Student: The target is a YtxH domain-containing protein from Candidatus Magasanikbacteria: MGKFNKGVVLGGVLGAALVWLNTTTKGKEYRSKLVDHAAEVYERVKQEVQESGAMEKMNRNKYVALVKKTVDKYAIENDMAQNVKNMLVRLLSSQWTTFKKEIKK

The starting antibody Fv, with VH and VL each numbered sequentially, is: VH: QVQLQQSAAELARPGASVKMSCKASGYTLLIGKLHWIKQRPGQGLEWIGYIRILSGWAEYNQKFRDKTTLTADKSSSTAYMQLSSLTSEDSAVYYCARLAYYKGGKDYWGQGTLVTVSA VL: QAVVTQESALTTSPGETVTLTCRSSTGAITTSSLVNWVQEKPDHLFTGLIGGMSHRMPGVPARFSGSLIGDKAALTITGAQTEDEAIYFCALLHSGRVVFGGGTKLTVL

Folding the sequences together gives this model.
């Protein structure tokens, strides 16, 4: 099933972030784009770890480093403002526990 | 099955409008940019623009800004492109495509929608 | 507006190595540039080969590789086969926007 549900992990923590974004004018302006960006970056990180076979060596620090690296490249691809880039890094870096569960079983 | 399925060929008169669709089957195709691409007979590829189905956010090549309208219906996982004020120069095959430029990604191309504009 | 230039036609023979190039009018293509390569076969059959300069897509034969040569992107076919006769487009991706090259018609004789 290729629906948004496979990124549902993002929905949980993104849900909390979206509540915060909906309470500010600036946050509302970025809300729909942020969801798209977060889902796309998360899937890239997951695919890279799966393709490289690095799952058993993955820890929080390596995950956060990979998130930062992936967001840097993604930001160039999407001409992304620094504040949106920073939000993506922060949001995705906090997903280590959920990411770990997904790549193991 | 992960795929992009486009609507059937269109025959139209000059000055009319046509609206074609591109249905994204599979979660991978719902996220990211869905590109629209034009190919006239015997010519190369021209990028029209893209749309993100989930947000409806679209970007256009300036050349096509006044010719095309990109929309999406996320509940049916379908993107649409409308061509307006048709001329013979709009006769072409139009593709939707997901282009992957990251490690592990794969391209997906729709089968194309032929638009023929004749008097 | 960037113009992306490719050889209009190239001829090779089965078993030979051929390199197609892709050049941008707006400056040098670098290691950070996003360049895709797409193959078009008869009846408008498009197959993505290379993404992001050098990432070979799943299912694409190993004889296809992408690289940077000087200031141009390159698609190399090592040991060309008759079924590789096709039109090859490069695409330069920047800020979500795409510019296609004019395509290279590869003939394998």
């Amino acid at each position: 099933m290729g629906k948004f549900n496979k990124g549902v992990v993002l929905g949980g923590v993104l849900g909390a972030a979206l509540v915060w974004l909906n309470t500010t004018t600036k946050g509302k302006e970025y809300r729909s784009k942020l969801v798209d960006h977060a889902a796309e970056v998360y899937e890239r990180v997951k695919q890279e770890v799966q393709e490289s076979g690095a799952m058993e060596k993955m820890n929080r620090n390596k995950y956060v480093a990979l998130v930062k690296k992936t967001v840097d490249k993604y930001a160039i691809e999407n001409d992304m403002a620094q504040n949106v880039k920073n939000m993506l890094v922060r949001l995705l870096s906090s997903q280590w526990t959920t990411f770990k569960k997904e790549i193991k079983k | 099955q992960v795929q992009l399925q486009q609507s059937a060929a269109e025959l139209a008169r000059p000055g009319a409008s046509v609206k074609m669709s591109c249905k994204a089957s599979g979660y991978t195709l719902l996220i990211g940019k869905l590109h629209w691409i034009k190919q006239r007979p015997g010519q190369g590829l021209e990028w029209i623009g893209y749309i993100r189905i989930l947000s409806g956010w679209a970007e256009y090549n300036q050349k096509f800004r006044d010719k095309t309208t990109l929309t999406a219906d996320k509940s049916s996982s379908t993107a649409y492109m409308q061509l307006s004020s048709l001329t013979s120069e709009d006769s072409a095959v139009y593709y939707c495509a997901r282009l992957a430029y990251y490690k592990g990604g794969k391209d997906y191309w729709g089968q194309g929608t032929l638009v023929t504009v004749s008097a | 507006q960037a113009v992306v230039t490719q050889e209009s036609a190239l001829t090779t023979s089965p078993g030979e190595t051929v390199t197609l190039t892709c050049r941008s009018s707006t400056g040098a293509i670098t290691t950070s540039s996003l360049v895709n390569w797409v193959q078009e076969k008869p009846d408008h059959l498009f197959t993505g080969l290379i993404g992001g300069m050098s990432h070979r897509m799943p299912g694409v034969p190993a004889r296809f590789s992408g690289s940077l040569i000087g200031d141009k992107a390159a698609l190399t076919i090592t040991g060309a086969q008759t079924e590789d006769e096709a039109i090859y487009f490069c695409a330069l991706l920047h800020s979500g926007r795409v510019v296609f090259g004019g395509g290279t018609k590869l003939t394998v004789l």

Tutor: All structures and binding outcomes here are predictions, with no measurements behind them.

Student: The first design combines VH p.Gly26Ser and p.Tyr102Ser. Gly26 has no lasting target contact, while Tyr102, in CDR-H3, rests against target Arg44. Is this variant predicted to be a poorer binder than the start?

Tutor: No, a better one, so it becomes the running best. Ser26 makes no lasting contact either, and Ser102 still meets Arg44. VH Lys33 gains a salt bridge to target Glu40, though it also nears the positive Arg44, and VL Ser95 hydrogen-bonds to target Asp79. These new bonds may explain the gain, but neither substitution can be credited alone.

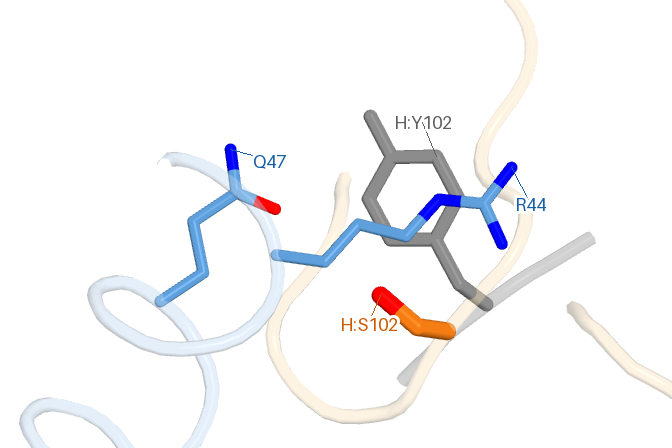
VH p.Tyr102Ser is shown with the old side chain gray, the new one orange, and target Arg44 and Gln47 blue. Each close-up shows one of several predicted models, with close polar atoms joined by dashes; the text goes by what most predictions agree on, which may be fewer bonds.

Student: VL Gly96, in CDR-L3, shares a backbone hydrogen bond with target Glu77. Would p.Gly96Arg be expected to raise or lower binding?

Tutor: Raise it, most likely, and it is carried forward. Arg96 trades that bond for a salt bridge to target Asp79, so a positive charge seems to suit this acidic patch. VH Arg52 also gains a bridge to target Asp36, while VH Lys33 loses its bridge to Glu40.

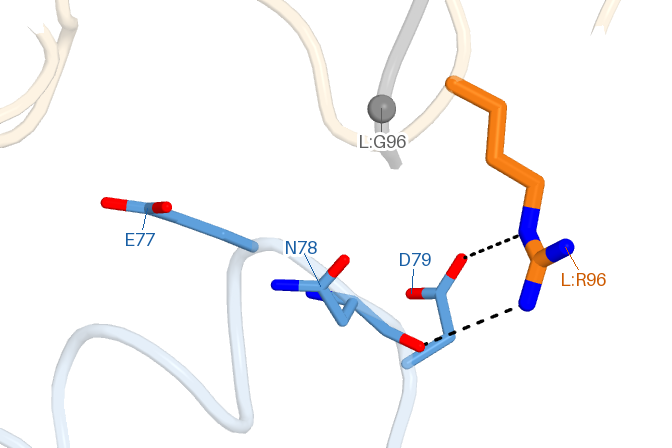
VL p.Gly96Arg is shown with target Glu77, Asn78 and Asp79.

Student: VH Ser55 hydrogen-bonds to target Asp36, and VH Lys103 lies against target Glu51. Following p.Ser55Asn and p.Lys103Arg, how does the binder compare with the running best?

Tutor: It is predicted to bind comparably, so neither is kept. The antibody sits differently: Asn55 leaves Asp36, while Arg103 reaches target Glu77 and Asn78 and pairs with Asp79. The gains and losses may cancel.

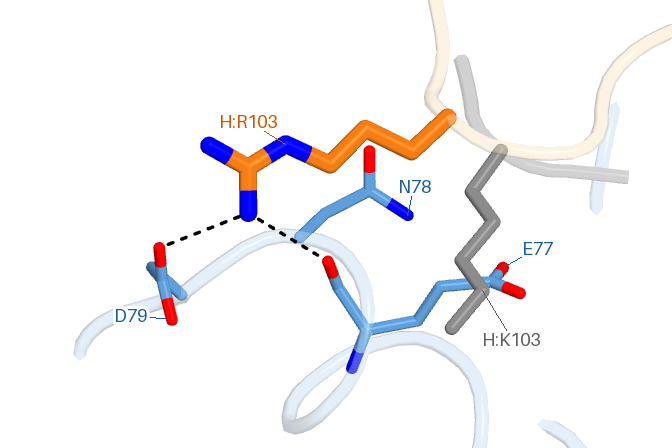
VH p.Lys103Arg is shown with target Glu77, Asn78 and Asp79, the old binder overlaid on the new pose.

Student: Suppose someone swaps in VH p.Thr28Tyr and p.Ser102Asp. Thr28 grazes target Glu43 and Gln47, and Ser102 meets Arg44. Would that be an upgrade?

Tutor: No, a large predicted downgrade. Tyr28 only brushes Gln47, and Asp102 pairs with target Lys73 instead of Arg44. The bridge from VH Arg52 to target Asp36 disappears. An added acid may sit badly on this largely acidic surface, though the two substitutions cannot be separated.

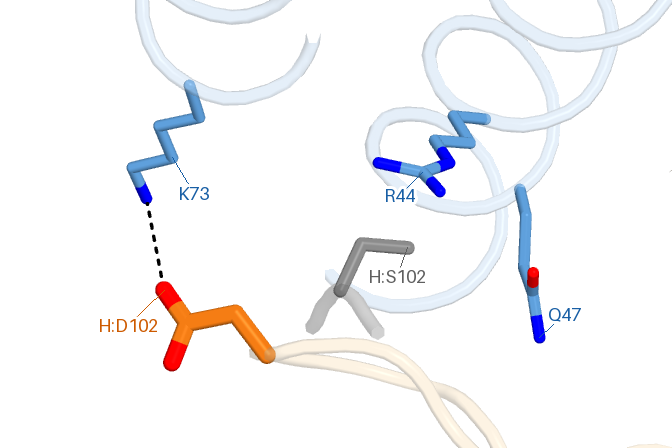
VH p.Ser102Asp is shown with target Arg44, Gln47 and Lys73.

Student: VH p.Ser102Trp replaces that same serine beside target Arg44. Is this variant a poorer binder than the running best?

Tutor: No, an equivalent one in the predictions, so serine stays. Trp102 lies against Arg44 and hydrogen-bonds to target Gln47, but VL Ser95 and Arg96 lose their bonds to target Asp79, which plausibly offsets the gain.

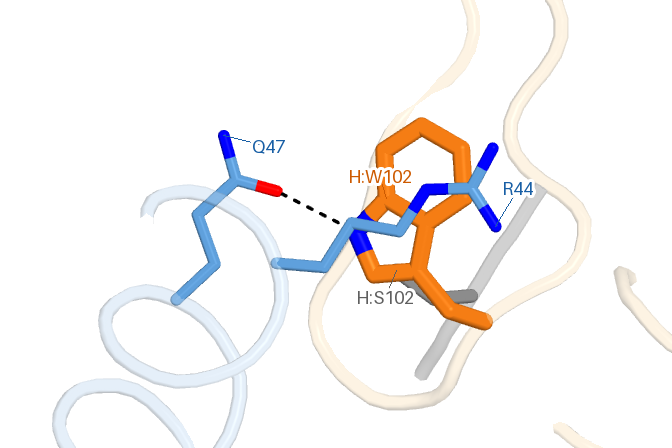
VH p.Ser102Trp is shown with target Arg44 and Gln47.

Student: VH Trp57, in CDR-H2, presses against target Lys33. Would p.Trp57Phe be expected to raise or lower binding?

Tutor: Lower it, most likely, and by a lot. No reliable arrangement of the complex emerges, so there are no new contacts to describe. Tryptophan's broad ring may give the lysine's long side chain a surface that the smaller phenylalanine cannot.

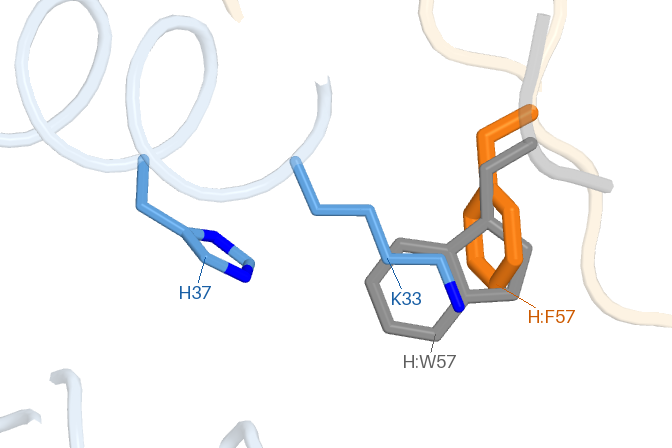
VH p.Trp57Phe is shown with target Lys33 and His37.

Student: VH Gly104 only skims target Gln47 and Glu51. Following p.Gly104Leu, how does the design compare?

Tutor: It is predicted to bind worse than the running best. Leu104 reaches target Glu48, but VH Tyr101 comes away from target Arg44, and VH Lys103 from Glu51. Glycine's small size or flexibility may let CDR-H3 take a shape that leucine hinders.

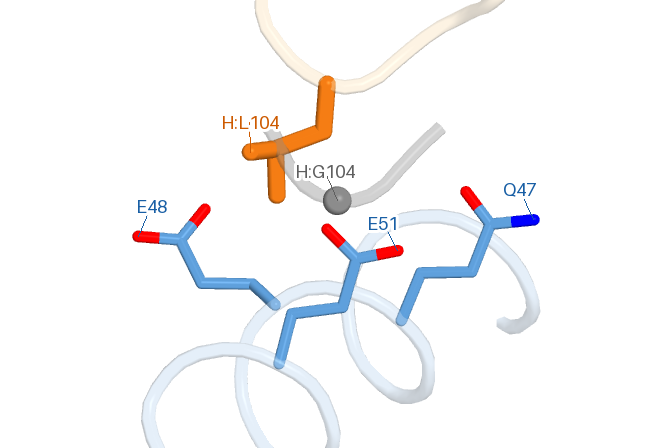
VH p.Gly104Leu is shown with target Gln47, Glu48 and Glu51.

Student: VH Ala100 has no regular contact with the target. Would swapping in p.Ala100Gln be an upgrade?

Tutor: No, a predicted downgrade. Gln100 just reaches target Gln47, and neighbouring VH Tyr101 gains hydrogen bonds to target Arg44 and Glu77. The contacts do not explain this result.

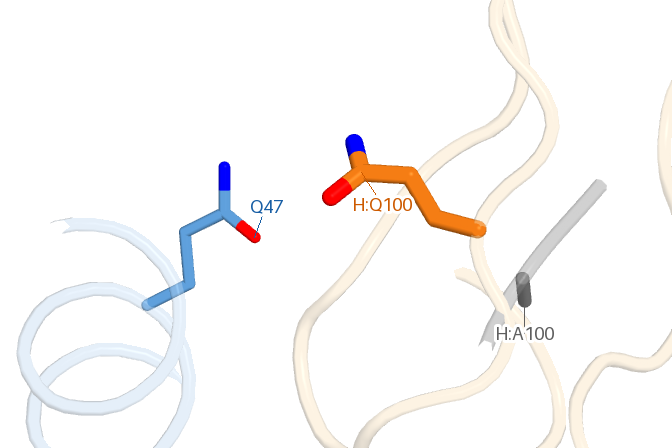
VH p.Ala100Gln is shown with target Gln47.

Student: VL Leu34, in CDR-L1, leans on target Glu77. Is the p.Leu34Met variant a poorer binder?

Tutor: No, it is modelled as equivalent, and leucine stays. Met34 touches Glu77 only lightly, and VH Lys103 leaves target Glu51. Apparently these small losses of packing matter little here.

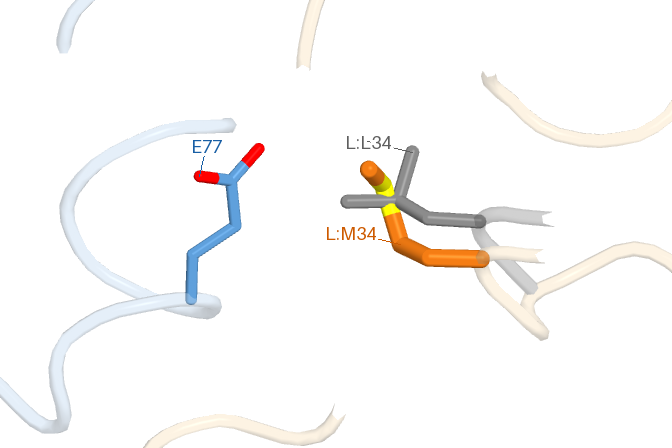
VL p.Leu34Met is shown with target Glu77.

Student: VH Leu54 brushes target Asp36 and Ala39, and VH Gly104 skims Gln47 and Glu51. Would p.Leu54Phe with p.Gly104Ser be expected to raise or lower binding?

Tutor: Lower it sharply, most likely. Phe54 grazes Asp36 and Ser104 grazes Gln47, while VH Arg52 loses its bridge to Asp36 and VH Tyr101 leaves target Arg44. The larger side chains may disturb both loops, with the share of each unknown.

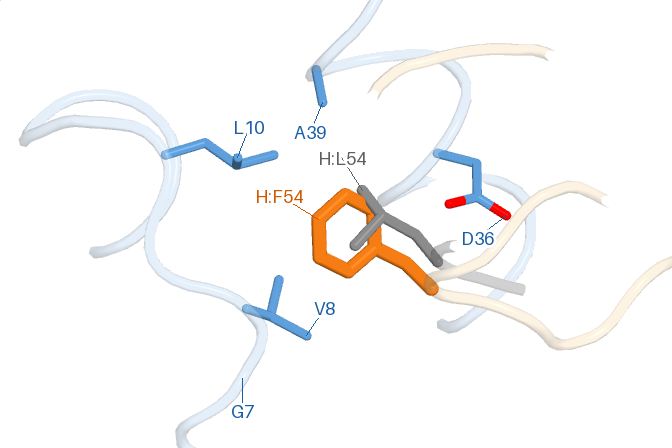
VH p.Leu54Phe is shown with target Gly7, Val8, Leu10, Asp36 and Ala39.

Student: VH Tyr101 rests on target Arg44. Following p.Tyr101Phe, how does the binder compare with the running best?

Tutor: Its computed binding is comparable, so the running best stands. Without the hydroxyl, residue 101 has no lasting contact, and the binder shifts. VH Ser102 leaves Arg44 for target Glu77, while VH Tyr27 meets target Glu43 and VL Leu34 meets target Ile76. It looks like an even exchange.

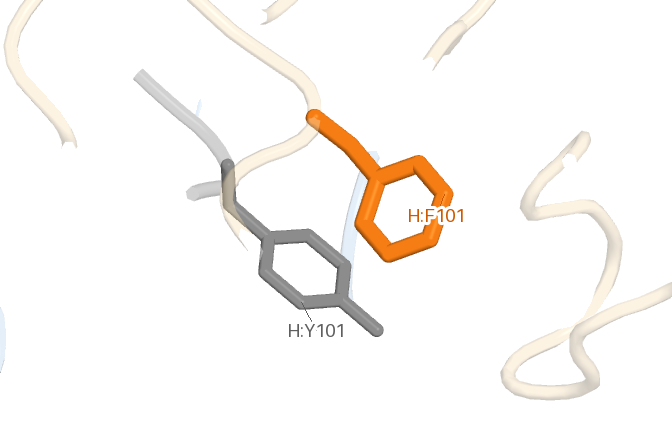
VH p.Tyr101Phe is shown with the old binder overlaid on the new pose and no target residue near enough to draw.

Student: Suppose VH p.Leu54Phe comes with p.Gly104Val, again replacing the light contacts at target Asp36 and Ala39, and at Gln47 and Glu51. Is that an upgrade?

Tutor: No, a downgrade by prediction. Phe54 brushes target Asn5 and Asp36. Val104 meets target Glu48 as leucine does, and VH Tyr101 and Lys103 again lose their contacts. That resemblance suggests bulk at 104 is a problem, although only the leucine design isolates it.

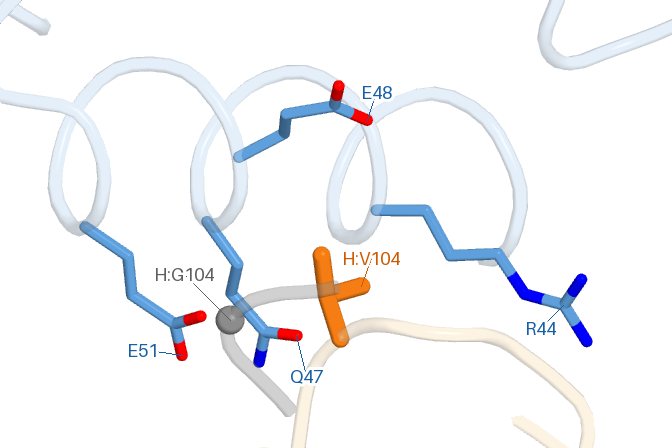
VH p.Gly104Val is shown with target Arg44, Gln47, Glu48 and Glu51.

Student: VH Tyr101 and Ser102 both lie against target Arg44. Is the design combining p.Tyr101Phe and p.Ser102Trp a poorer binder than the running best?

Tutor: No, it is predicted to be better, and both are kept, though each alone makes little difference. Trp102 covers Arg44 while Phe101 has no lasting contact. The binder shifts, bringing VH Tyr27 onto target Glu43, VL Leu34 onto Ile76 and VL Leu93 onto Glu77. Perhaps phenylalanine permits the shift, and tryptophan is large enough to keep hold of Arg44 through it.

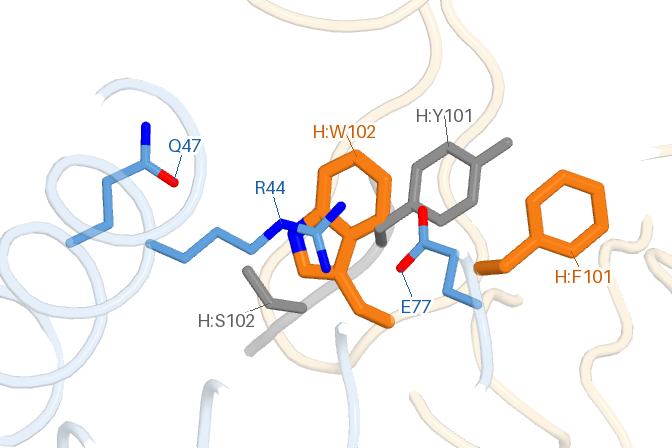
VH p.Tyr101Phe and p.Ser102Trp are shown with target Arg44, Gln47 and Glu77.

Student: VL Leu93 now touches target Glu77, and VL Arg96 lies along target Asn78 and pairs with Asp79. Would p.Leu93Arg with p.Arg96Val be expected to raise or lower binding?

Tutor: Lower it, most likely. The binder adopts another pose, with Arg93 bridging to target Glu40 but close to the positive Arg44. Val96 only grazes target His37 and Asn78. Charge repulsion and the lost Asp79 bridge could both contribute.

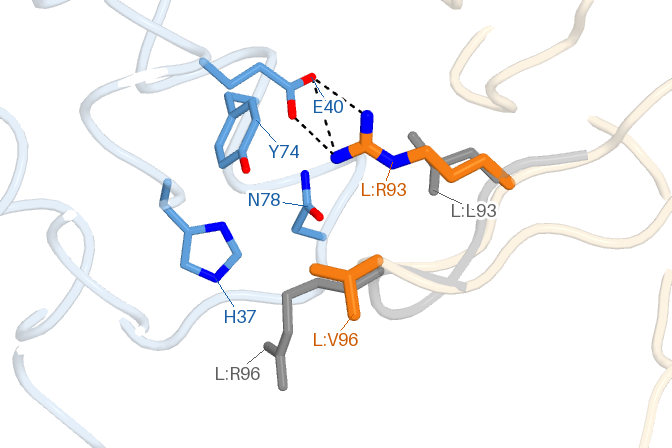
VL p.Leu93Arg and p.Arg96Val are shown with target His37, Glu40, Tyr74 and Asn78, the old binder overlaid on the new pose.

Student: VL p.Leu93Ala shortens that same leucine at target Glu77. How does this design compare?

Tutor: It is predicted to bind better and becomes the running best. Ala93 hardly reaches Glu77, but the binder shifts. VH Lys33 now forms a salt bridge with Glu77, despite nearing target Arg44, and VH Arg52 settles against target Glu40. Removing bulk probably makes room for these contacts.

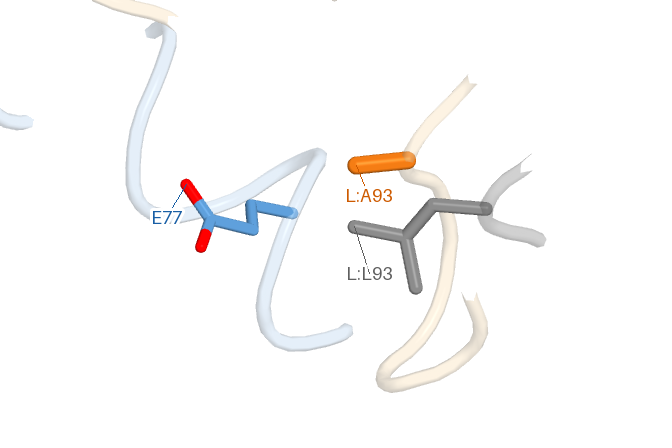
VL p.Leu93Ala is shown with target Glu77.

Student: VH Gly32, in CDR-H1, lightly touches target Glu40. Would swapping in p.Gly32Arg be an upgrade?

Tutor: No, a predicted downgrade. Arg32 lies against Glu40 without forming a salt bridge. VH Arg52 gains a bridge to target Asp36 but loses its close fit against Asp36 and Glu40, and VH Trp57 leaves Asp36. The new arginine may crowd a site that is already served.

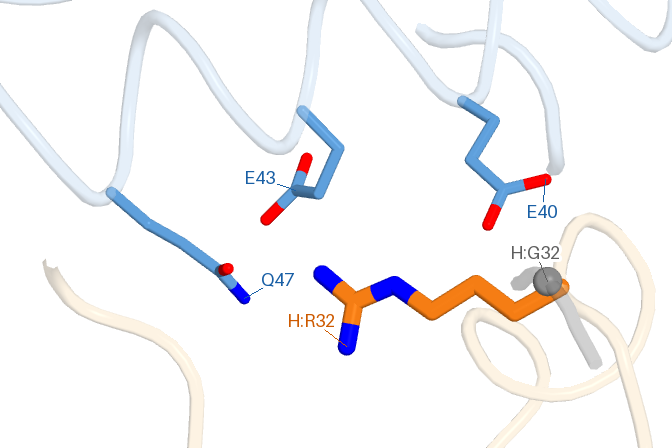
VH p.Gly32Arg is shown with target Glu40, Glu43 and Gln47.

Student: Which design is best overall?

Tutor: The one that differs from the start by VH p.Gly26Ser, p.Tyr101Phe and p.Tyr102Trp, and VL p.Leu93Ala and p.Gly96Arg. It is predicted to bind far better than the start, with a confidently modelled interface: VH: QVQLQQSAAELARPGASVKMSCKASSYTLLIGKLHWIKQRPGQGLEWIGYIRILSGWAEYNQKFRDKTTLTADKSSSTAYMQLSSLTSEDSAVYYCARLAFWKGGKDYWGQGTLVTVSA VL: QAVVTQESALTTSPGETVTLTCRSSTGAITTSSLVNWVQEKPDHLFTGLIGGMSHRMPGVPARFSGSLIGDKAALTITGAQTEDEAIYFCALAHSRRVVFGGGTKLTVL

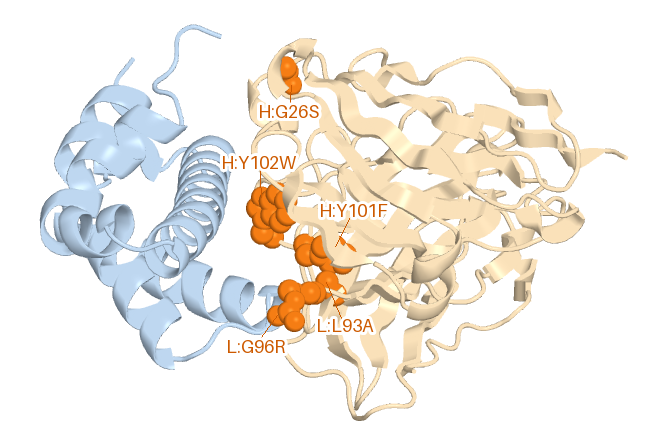
The whole final complex is shown with the target pale blue, the binder pale orange, and side chains that differ from the start as orange spheres.

Student: What does this target want from a binder?

Tutor: The predictions favor well-placed positive groups facing its acidic helical surface. In the final model, VH Arg52 pairs with target Glu40 and VH Lys33 with target Glu77, and both hydrogen-bond to Asn78. Broad aromatic rings suit the target's long basic side chains, with VH Trp57 on target Lys33 and VH Trp102 on Arg44, the latter favored together with VH Phe101. VH Ile31 adds nonpolar packing around target Ala39, and the hydroxyl of VH Ser55 bonds to Asp36.

In VL, Leu34 lies against target Lys73, Ile76 and Glu77, while Ser95 and Arg96 bond to the Glu77 backbone. The predictions favor a small residue at VL 93 and arginine at VL 96, although its bridge to target Asp79 is absent from the final model.

They disfavor shrinking VH Trp57 or putting bulky residues at VH Gly32, Ala100 or Gly104. Aspartate at VH 102, phenylalanine at VH 54 and moving the VL arginine from 96 to 93 also look unfavorable, though that evidence comes only from paired substitutions.